A nanobody against a DUF5105 domain-containing protein from Sebaldella

The surface this nanobody covers on the Sebaldella DUF5105 domain-containing protein is mostly helical, with a short stretch of strand and a few loop residues. It mixes hydrophobic side chains with charged and polar ones. All structures and effects on binding described here are computed, not measured.

Target sequence: MKKLLIFLTMFFLVMSCGKPSSQKAFENRMSDIKSADQIKAKELINSSDSPAVQKFENFYMNFFKKIEYKVLSAEEKGNESVLQVEIKAPNVLEPFIDIFKEGLSLAFSGATEEDMDKFFNDSMNNILESKDLNYMTGTVPVYMVKTDGDWEIDTEKSTDLFVYLTGGLSTFAQQ

Starting nanobody: QVQLQESGGGLVQPGGSLRLSCAASGTILENAPMGWYRQAPGKERELVASIYRRGVTSYAESVEGRFTISRDNVKNTLYLQMNSLKPEDTAMYYCRDIIGDSWGQGTQVTVSS

The predicted pose of the binder on its target:
Amino acid sequence: MKKLLIFLTMFFLVMSCGKPSSQKAFENRMSDIKSADQIKAKELINSSDSPAVQKFENFYMNFFKKIEYKVLSAEEKGNESVLQVEIKAPNVLEPFIDIFKEGLSLAFSGATEEDMDKFFNDSMNNILESKDLNYMTGTVPVYMVKTDGDWEIDTEKSTDLFVYLTGGLSTFAQQ
Amino acid sequence: QVQLQESGGGLVQPGGSLRLSCAASGTILENAPMGWYRQAPGKERELVASIYRRGVTSYAESVEGRFTISRDNVKNTLYLQMNSLKPEDTAMYYCRDIIGDSWGQGTQVTVSS
């Protein structure tokens, strides 16, 4: 009995050491992002309860569900790690630019606030269902840093990852 | 003033290849979001491929694996390599500076047996 328990414990430890802890932390973060929980999605995309952000919550929940990824490698060294991650995400930059431009045209034509709300809500809901939706696919470095025993994404170094996580929108934030 | 000039269109048989070029002046294409669009007769203009900073690319599913967008930062030129062309790829092709909303005049691609 005691020898069998020790053997099973050693076997389990070997199997649970199959992934670097930085890779597990990244995968857990991505699982949180991809969950359909509206509360978690709200926490991930902002800390504000503004009405404008709440209108985008359904879009981001559905957008994140469409992200696919695979960690190809992980190279841990001390409190730093670099993952190579293959990632695929919808391209929403061009649709958002076009929606914004059409919205300005409607506003200049005297559209009411109610007309504008309906326009943006309908337009946002249709992006991800379009037959012509473009996807971005690539392999990017993801930089992880260990702080106080916890691995986190180094968001300042991992800028290529956030191009995919924002569907292209982070190209505005680089200015 | 941004100016975009496409070239490289033509008549090609199904299964053939073409390389479109878009020469830019008045802007630097490096890191700018750029796209190739097409408009077939009787259809609306659609995004075919786009390229973002650090070489991130995006494709319509209808051209994925057949078309490749690229740019040459030294020549300030955007490219679209089109392989395994099909009759449904027949269209006028345009390049666009997506943020600046500048368009080229277009180049015709005709895929016909």

Numbering is sequential along each chain and follows no antibody scheme. At the start, binder CDR2 lies against target Asn91, Leu93, Met136, Asp160, Val163 and Tyr164. CDR3 meets target Phe172 and the charged Glu94, Asp98 and Lys101. Each design edits the parent, meaning the best design so far.

With glycine in place of Arg53 in CDR2, the target is predicted to find the binder a tighter partner. The arginine hydrogen bonds to and rests against target Gln174, whereas glycine only grazes the surface. Binder Arg54 loses its salt bridge to target Asp160, but binder Pro33, Tyr52 and Val56 gain packing against target Thr171, Gly168 and Asp160, respectively. Shedding the long side chain may let the loop settle closer. This design becomes the parent.

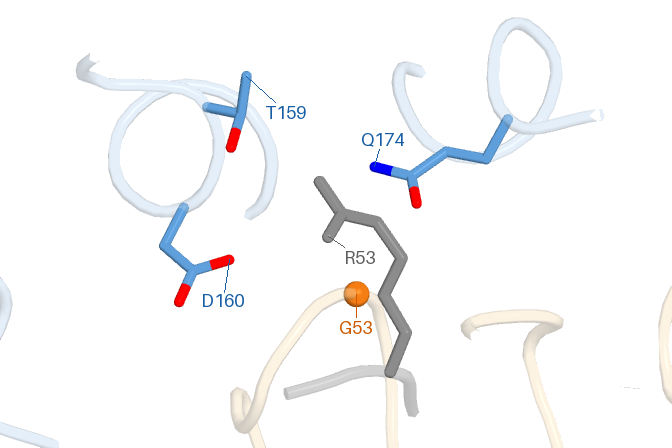
Glycine in place of Arg53, with the old side chain gray, the new residue orange and target Thr159, Asp160 and Gln174 blue. The close-ups each come from a single predicted structure, whose polar contacts are dashed; the text goes by what most predictions agree on, which may be fewer bonds.

In the design with glycine in place of Ser58, predicted recognition of the target is poorer. The serine hydrogen bonds to the backbone of target Tyr135 and lies against Met136. The variant cannot be placed reliably, so the loss of these contacts, or a floppier backbone, is only a possible cause.

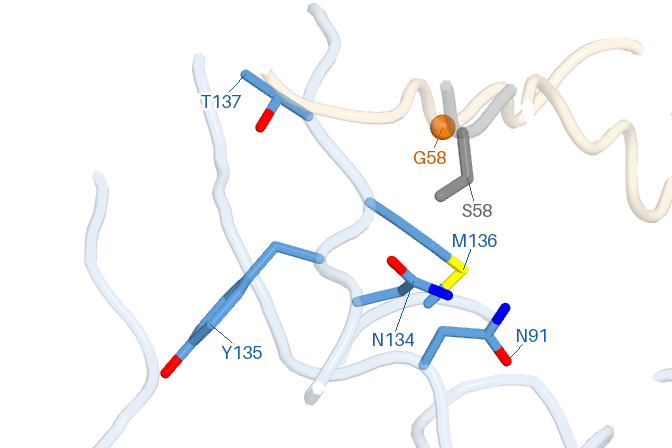
Glycine in place of Ser58, near target Asn91, Asn134, Tyr135 and Met136.

Bearing aspartate in place of Ile99 in CDR3, the binder is expected to bind far less strongly. The isoleucine sits against target Phe172. The variant's pose is uncertain, but a carboxylate is costly to strip of water and would probably make a poor neighbor for that aromatic ring.

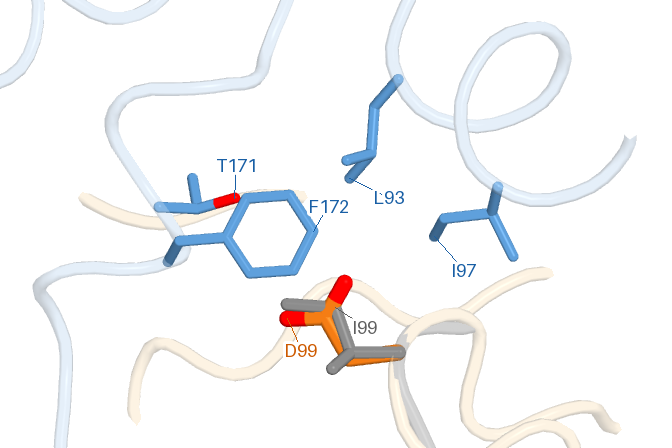
Aspartate in place of Ile99, laid onto the parent's pose, with target Leu93, Ile97, Thr171 and Phe172.

Taken on its own, serine in place of Gly55 in CDR2 is predicted to favor binding. The glycine hardly reaches target Asp160, while serine hydrogen bonds to it through both backbone and hydroxyl. Supplying donors to this carboxylate seems to outweigh the loss of binder Ser50's hydrogen bond to target Asn91 and binder Tyr52's contact with target Thr171. The edit is carried forward.

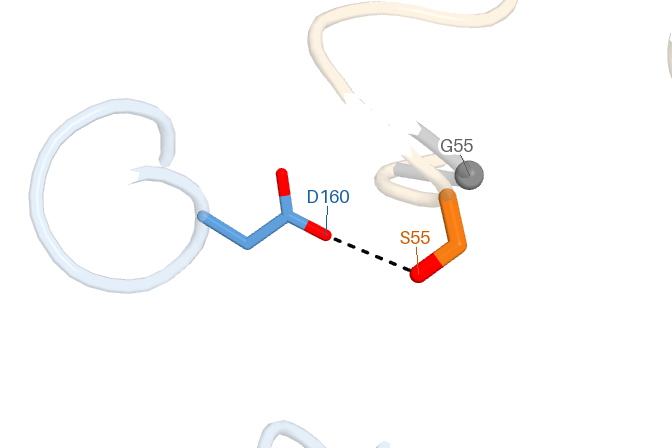
Serine in place of Gly55, beside target Asp160.

Against the parent, asparagine in place of Tyr59 gives weaker computed binding. The tyrosine, at the end of CDR2, makes a backbone hydrogen bond to target Asn134, and asparagine keeps no lasting contact. Since either residue could offer that backbone, the ring may help hold the segment in position.

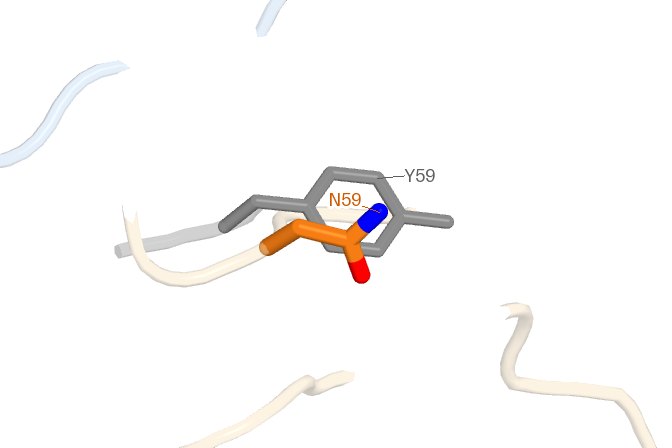
Asparagine in place of Tyr59, with no target residue close enough to draw.

If alanine is put in place of Ser55, the target is expected to find the binder an essentially unchanged partner. The hydroxyl's bond to target Asp160 disappears, but the backbone bond remains. This suggests that the earlier gain over glycine owes more to backbone positioning than to the hydroxyl. The parent keeps serine.

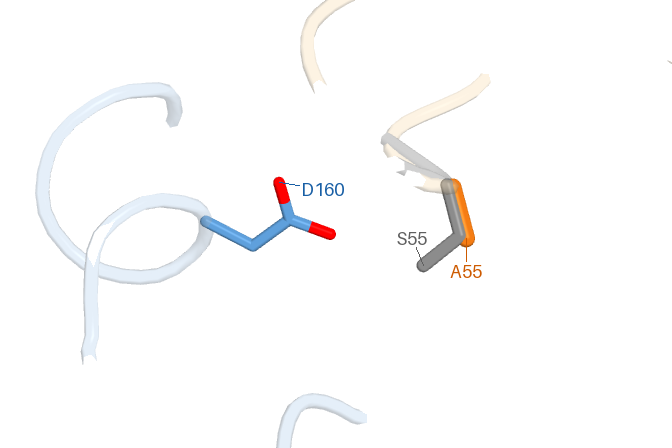
Alanine in place of Ser55, beside target Asp160.

With lysine in place of Ser55, modelled recognition is far poorer. Despite its complementary charge, lysine only brushes target Asp160. The serine's hydrogen bonds are lost, as is the backbone bond from binder Arg54 to the same aspartate. The long side chain probably unseats the turn, and new packing between binder Asp101 and target Lys101 does not compensate.

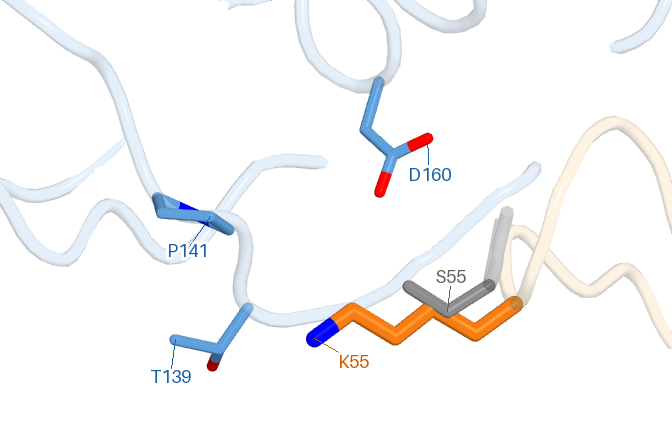
Lysine in place of Ser55, with target Thr139, Pro141 and Asp160.

Carrying leucine in place of Tyr52 in CDR2, the binder is predicted to bind more strongly. The tyrosine hydrogen bonds to target Asn91 and contacts Asn91, Leu93, Met136 and Val163. Leucine gives up Asn91 and Met136 and nestles against target Leu93, Val163 and Gly168. A compact aliphatic side chain may fit this nonpolar patch better than a phenol ring. Leucine joins Gly53 and Ser55 in the parent.

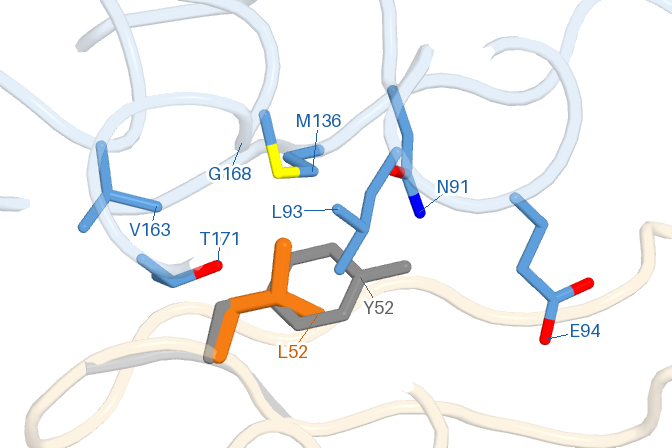
Leucine in place of Tyr52, among target Asn91, Leu93, Met136, Val163 and Gly168.

By itself, isoleucine in place of Val56 is computed to disfavor binding heavily. Both residues lie against target Met136, Asp160, Val163 and Tyr164, but with isoleucine, binder Arg54 and Ser55 lose their hydrogen bonds to target Asp160. The site seems so snug that an extra carbon displaces the neighboring turn.

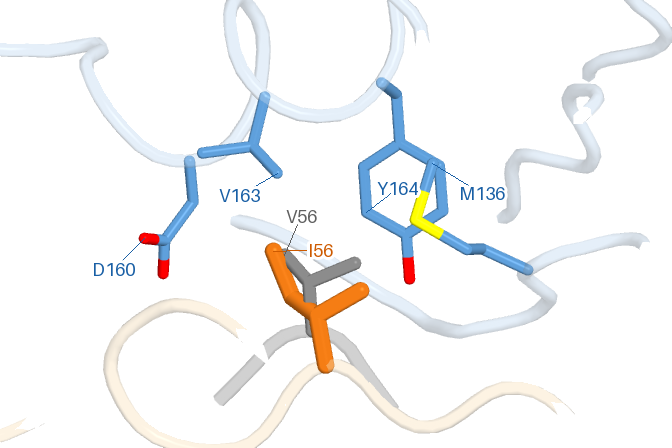
Isoleucine in place of Val56, with target Met136, Asp160, Val163 and Tyr164.

Compared with the parent, methionine in place of Arg54 gives equivalent predicted binding. The backbone hydrogen bond to target Asp160 survives, and methionine adds some packing on that residue to no evident benefit. The positive charge appears dispensable, though the parent retains arginine.

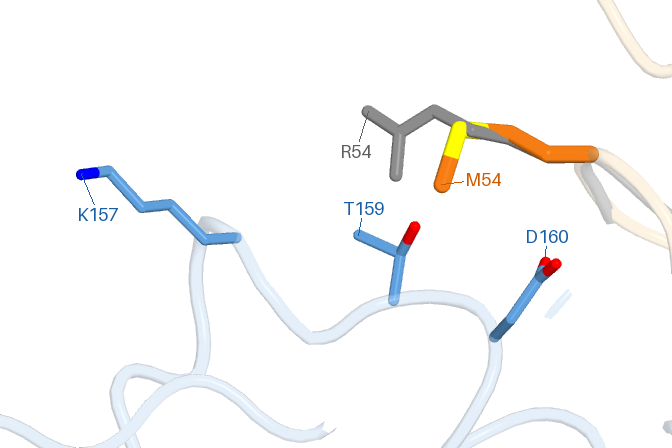
Methionine in place of Arg54, near target Lys157, Thr159 and Asp160.

With tyrosine in place of Ala32 in CDR1, the target is predicted to hold the binder about as tightly as before. Alanine scarcely meets target Gln175, while tyrosine leans on it and forms a hydrogen bond. That glutamine ends the target chain shown and may be too mobile to reward contact. The edit is not kept.

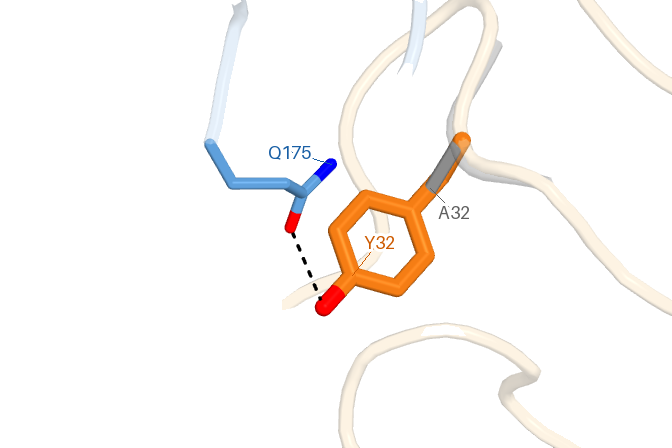
Tyrosine in place of Ala32, beside target Gln175.

In the design with histidine in place of Gly53, computed recognition is much poorer. Histidine hydrogen bonds to target Asp160 and Gln174 and presses on them and on Val163, where glycine makes little contact. However, binder Arg54 and Ser55 lose their backbone bonds to target Asp160, and framework Tyr37 of the binder loses its bond to target Glu94. The ring probably acts as a wedge, consistent with the benefit of removing arginine here.

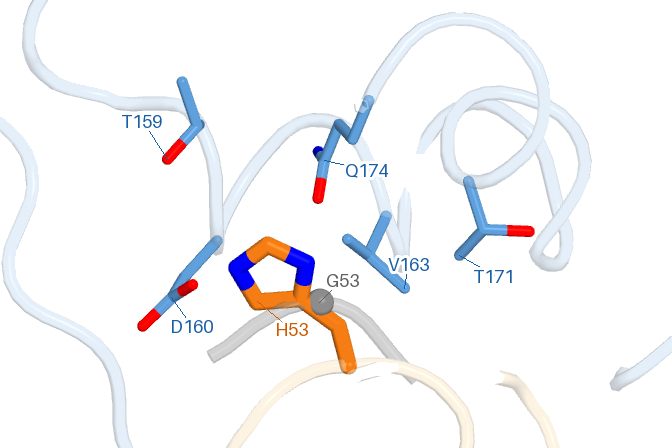
Histidine in place of Gly53, among target Asp160, Val163, Thr171 and Gln174.

Bearing threonine in place of Arg54, the binder is expected to bind with much the same strength. Threonine preserves the backbone hydrogen bond to target Asp160, just as methionine does. Three quite different side chains thus fare alike, which suggests that this position works mainly through its backbone. The parent is unchanged.

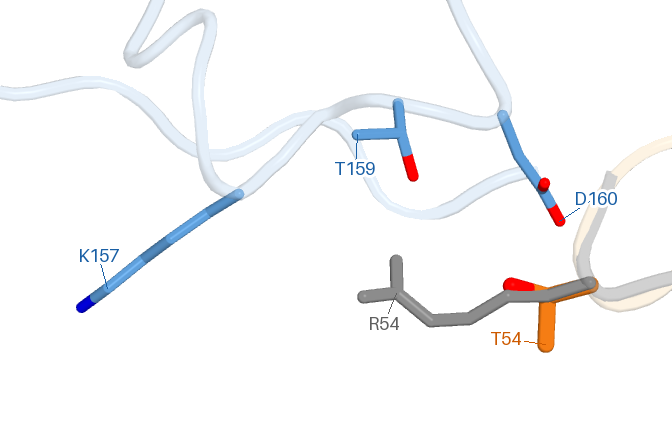
Threonine in place of Arg54, near target Lys157, Thr159 and Asp160.

Taken alone, lysine in place of Arg96 in CDR3 appears neutral for predicted binding. Either residue forms a salt bridge with target Glu94, which may be what matters here. Lysine avoids arginine's close approach to the like charge of target Lys101, and binder Ile98 and Ile99 gain some packing, but no net advantage follows. Arginine stays.

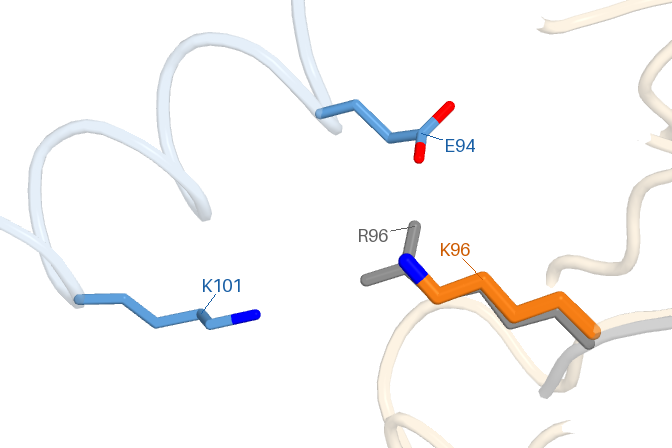
Lysine in place of Arg96, with target Glu94 and Lys101.

Set against the parent, aspartate in place of Ala32 is about equal in modelled binding. It turns alanine's glancing contact with target Gln175 into a hydrogen bond. As with tyrosine, a bond at this edge may merely replace one with water, and the parent keeps alanine.

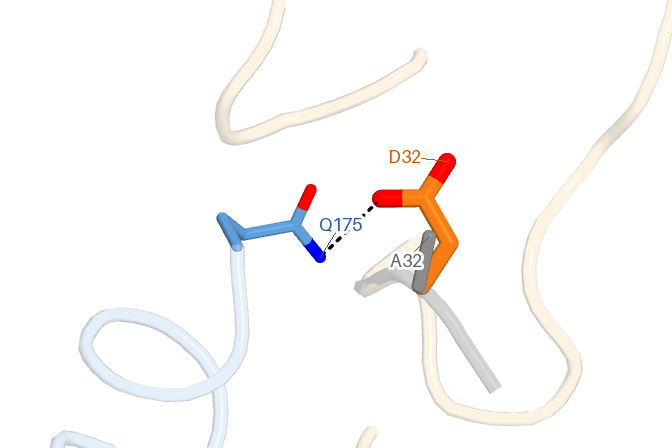
Aspartate in place of Ala32, beside target Gln175.

If leucine is put in place of Ser58, the target is predicted to find the binder a looser partner. In this parent, serine hydrogen bonds to target Asn134 and touches Met136. Leucine contacts target Asn91, Asn134 and Met136 but loses the hydrogen bond. With glycine also unfavorable, the position seems to suit a small polar side chain.

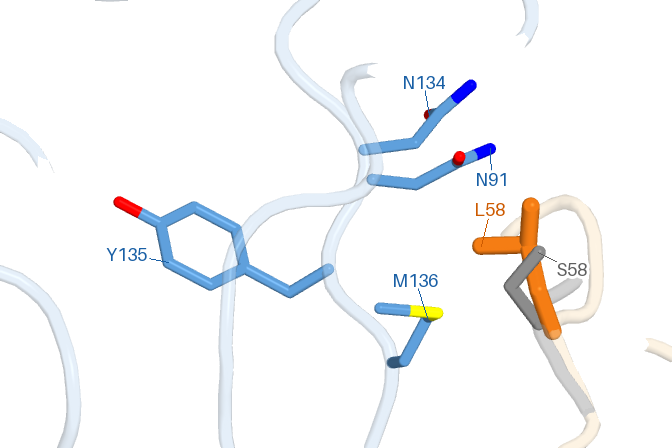
Leucine in place of Ser58, near target Asn91, Asn134, Tyr135 and Met136.

With lysine in place of Ser55 again, now alongside binder Leu52, computed recognition of the target is poorer. Serine's hydrogen bonds to target Asp160 once more give way to marginal contact. Binder Arg54 trades its backbone bond to that aspartate for a salt bridge, which apparently cannot substitute for a closely seated turn.

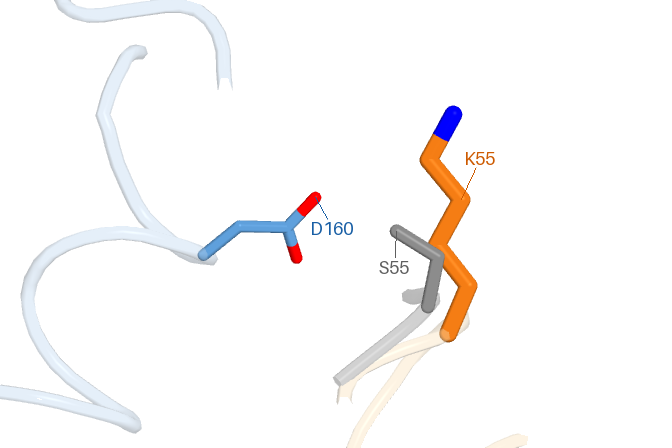
Lysine in place of Ser55, beside target Asp160.

Carrying asparagine in place of Leu29 in CDR1, the binder is expected to bind about as strongly as the parent. Leucine rests against target Gln175, whereas asparagine only skims Gln174 and Gln175. Losing contact with the end of the target chain seems to matter as little as gaining it. Leucine stays.

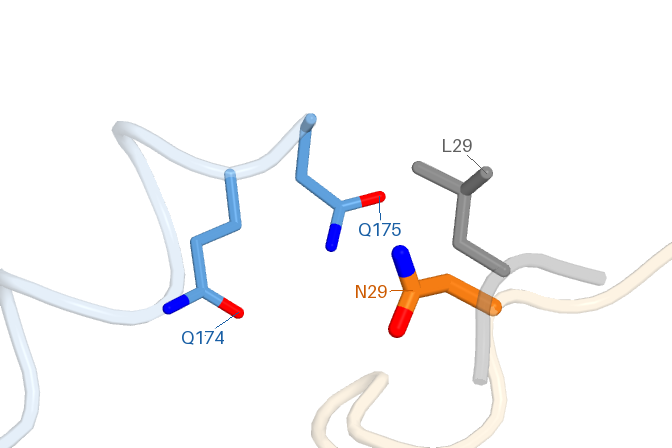
Asparagine in place of Leu29, near target Gln174 and Gln175.

The best design overall has leucine in place of Tyr52, glycine in place of Arg53 and serine in place of Gly55, all in CDR2. It is predicted to bind far better than the starting nanobody, and its interface is modelled with confidence.

Final nanobody: QVQLQESGGGLVQPGGSLRLSCAASGTILENAPMGWYRQAPGKERELVASILGRSVTSYAESVEGRFTISRDNVKNTLYLQMNSLKPEDTAMYYCRDIIGDSWGQGTQVTVSS

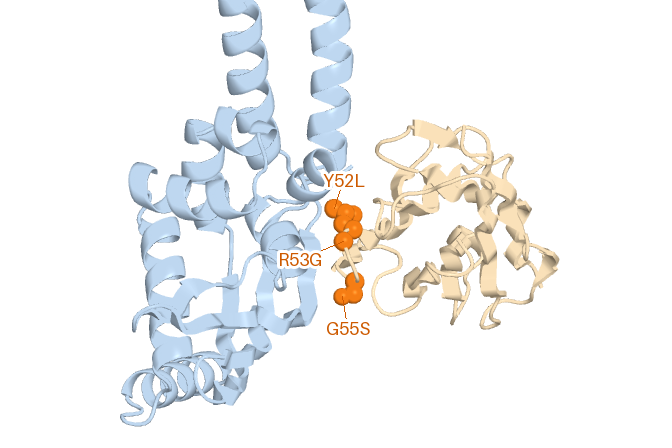
The final complex, with the target pale blue, the binder pale orange and the side chains that differ from the start as orange spheres.

On this target, the predictions favor a CDR2 turn seated closely enough for the backbone of binder positions 54 and 55 to hydrogen bond to target Asp160. That goes with glycine at 53, serine or alanine at 55 and valine at 56, while 54 tolerates varied side chains. They also favor leucine at binder position 52 against target Leu93 and Val163, and binder Ser58 and Tyr59 beside target Asn134. In CDR3, they support a hydrophobic side chain at 99 against target Phe172, and accept either arginine or lysine at 96 opposite target Glu94.

The edits to avoid in the binder are added bulk at 53 or 56, lysine at 55, removal of the hydroxyl at 58 or the ring at 59, and a carboxylate at 99. Extra CDR1 contacts with target Gln175 bring no predicted gain, and new contacts or a matching charge do not appear to pay when they cost the turn its backbone bonds to target Asp160.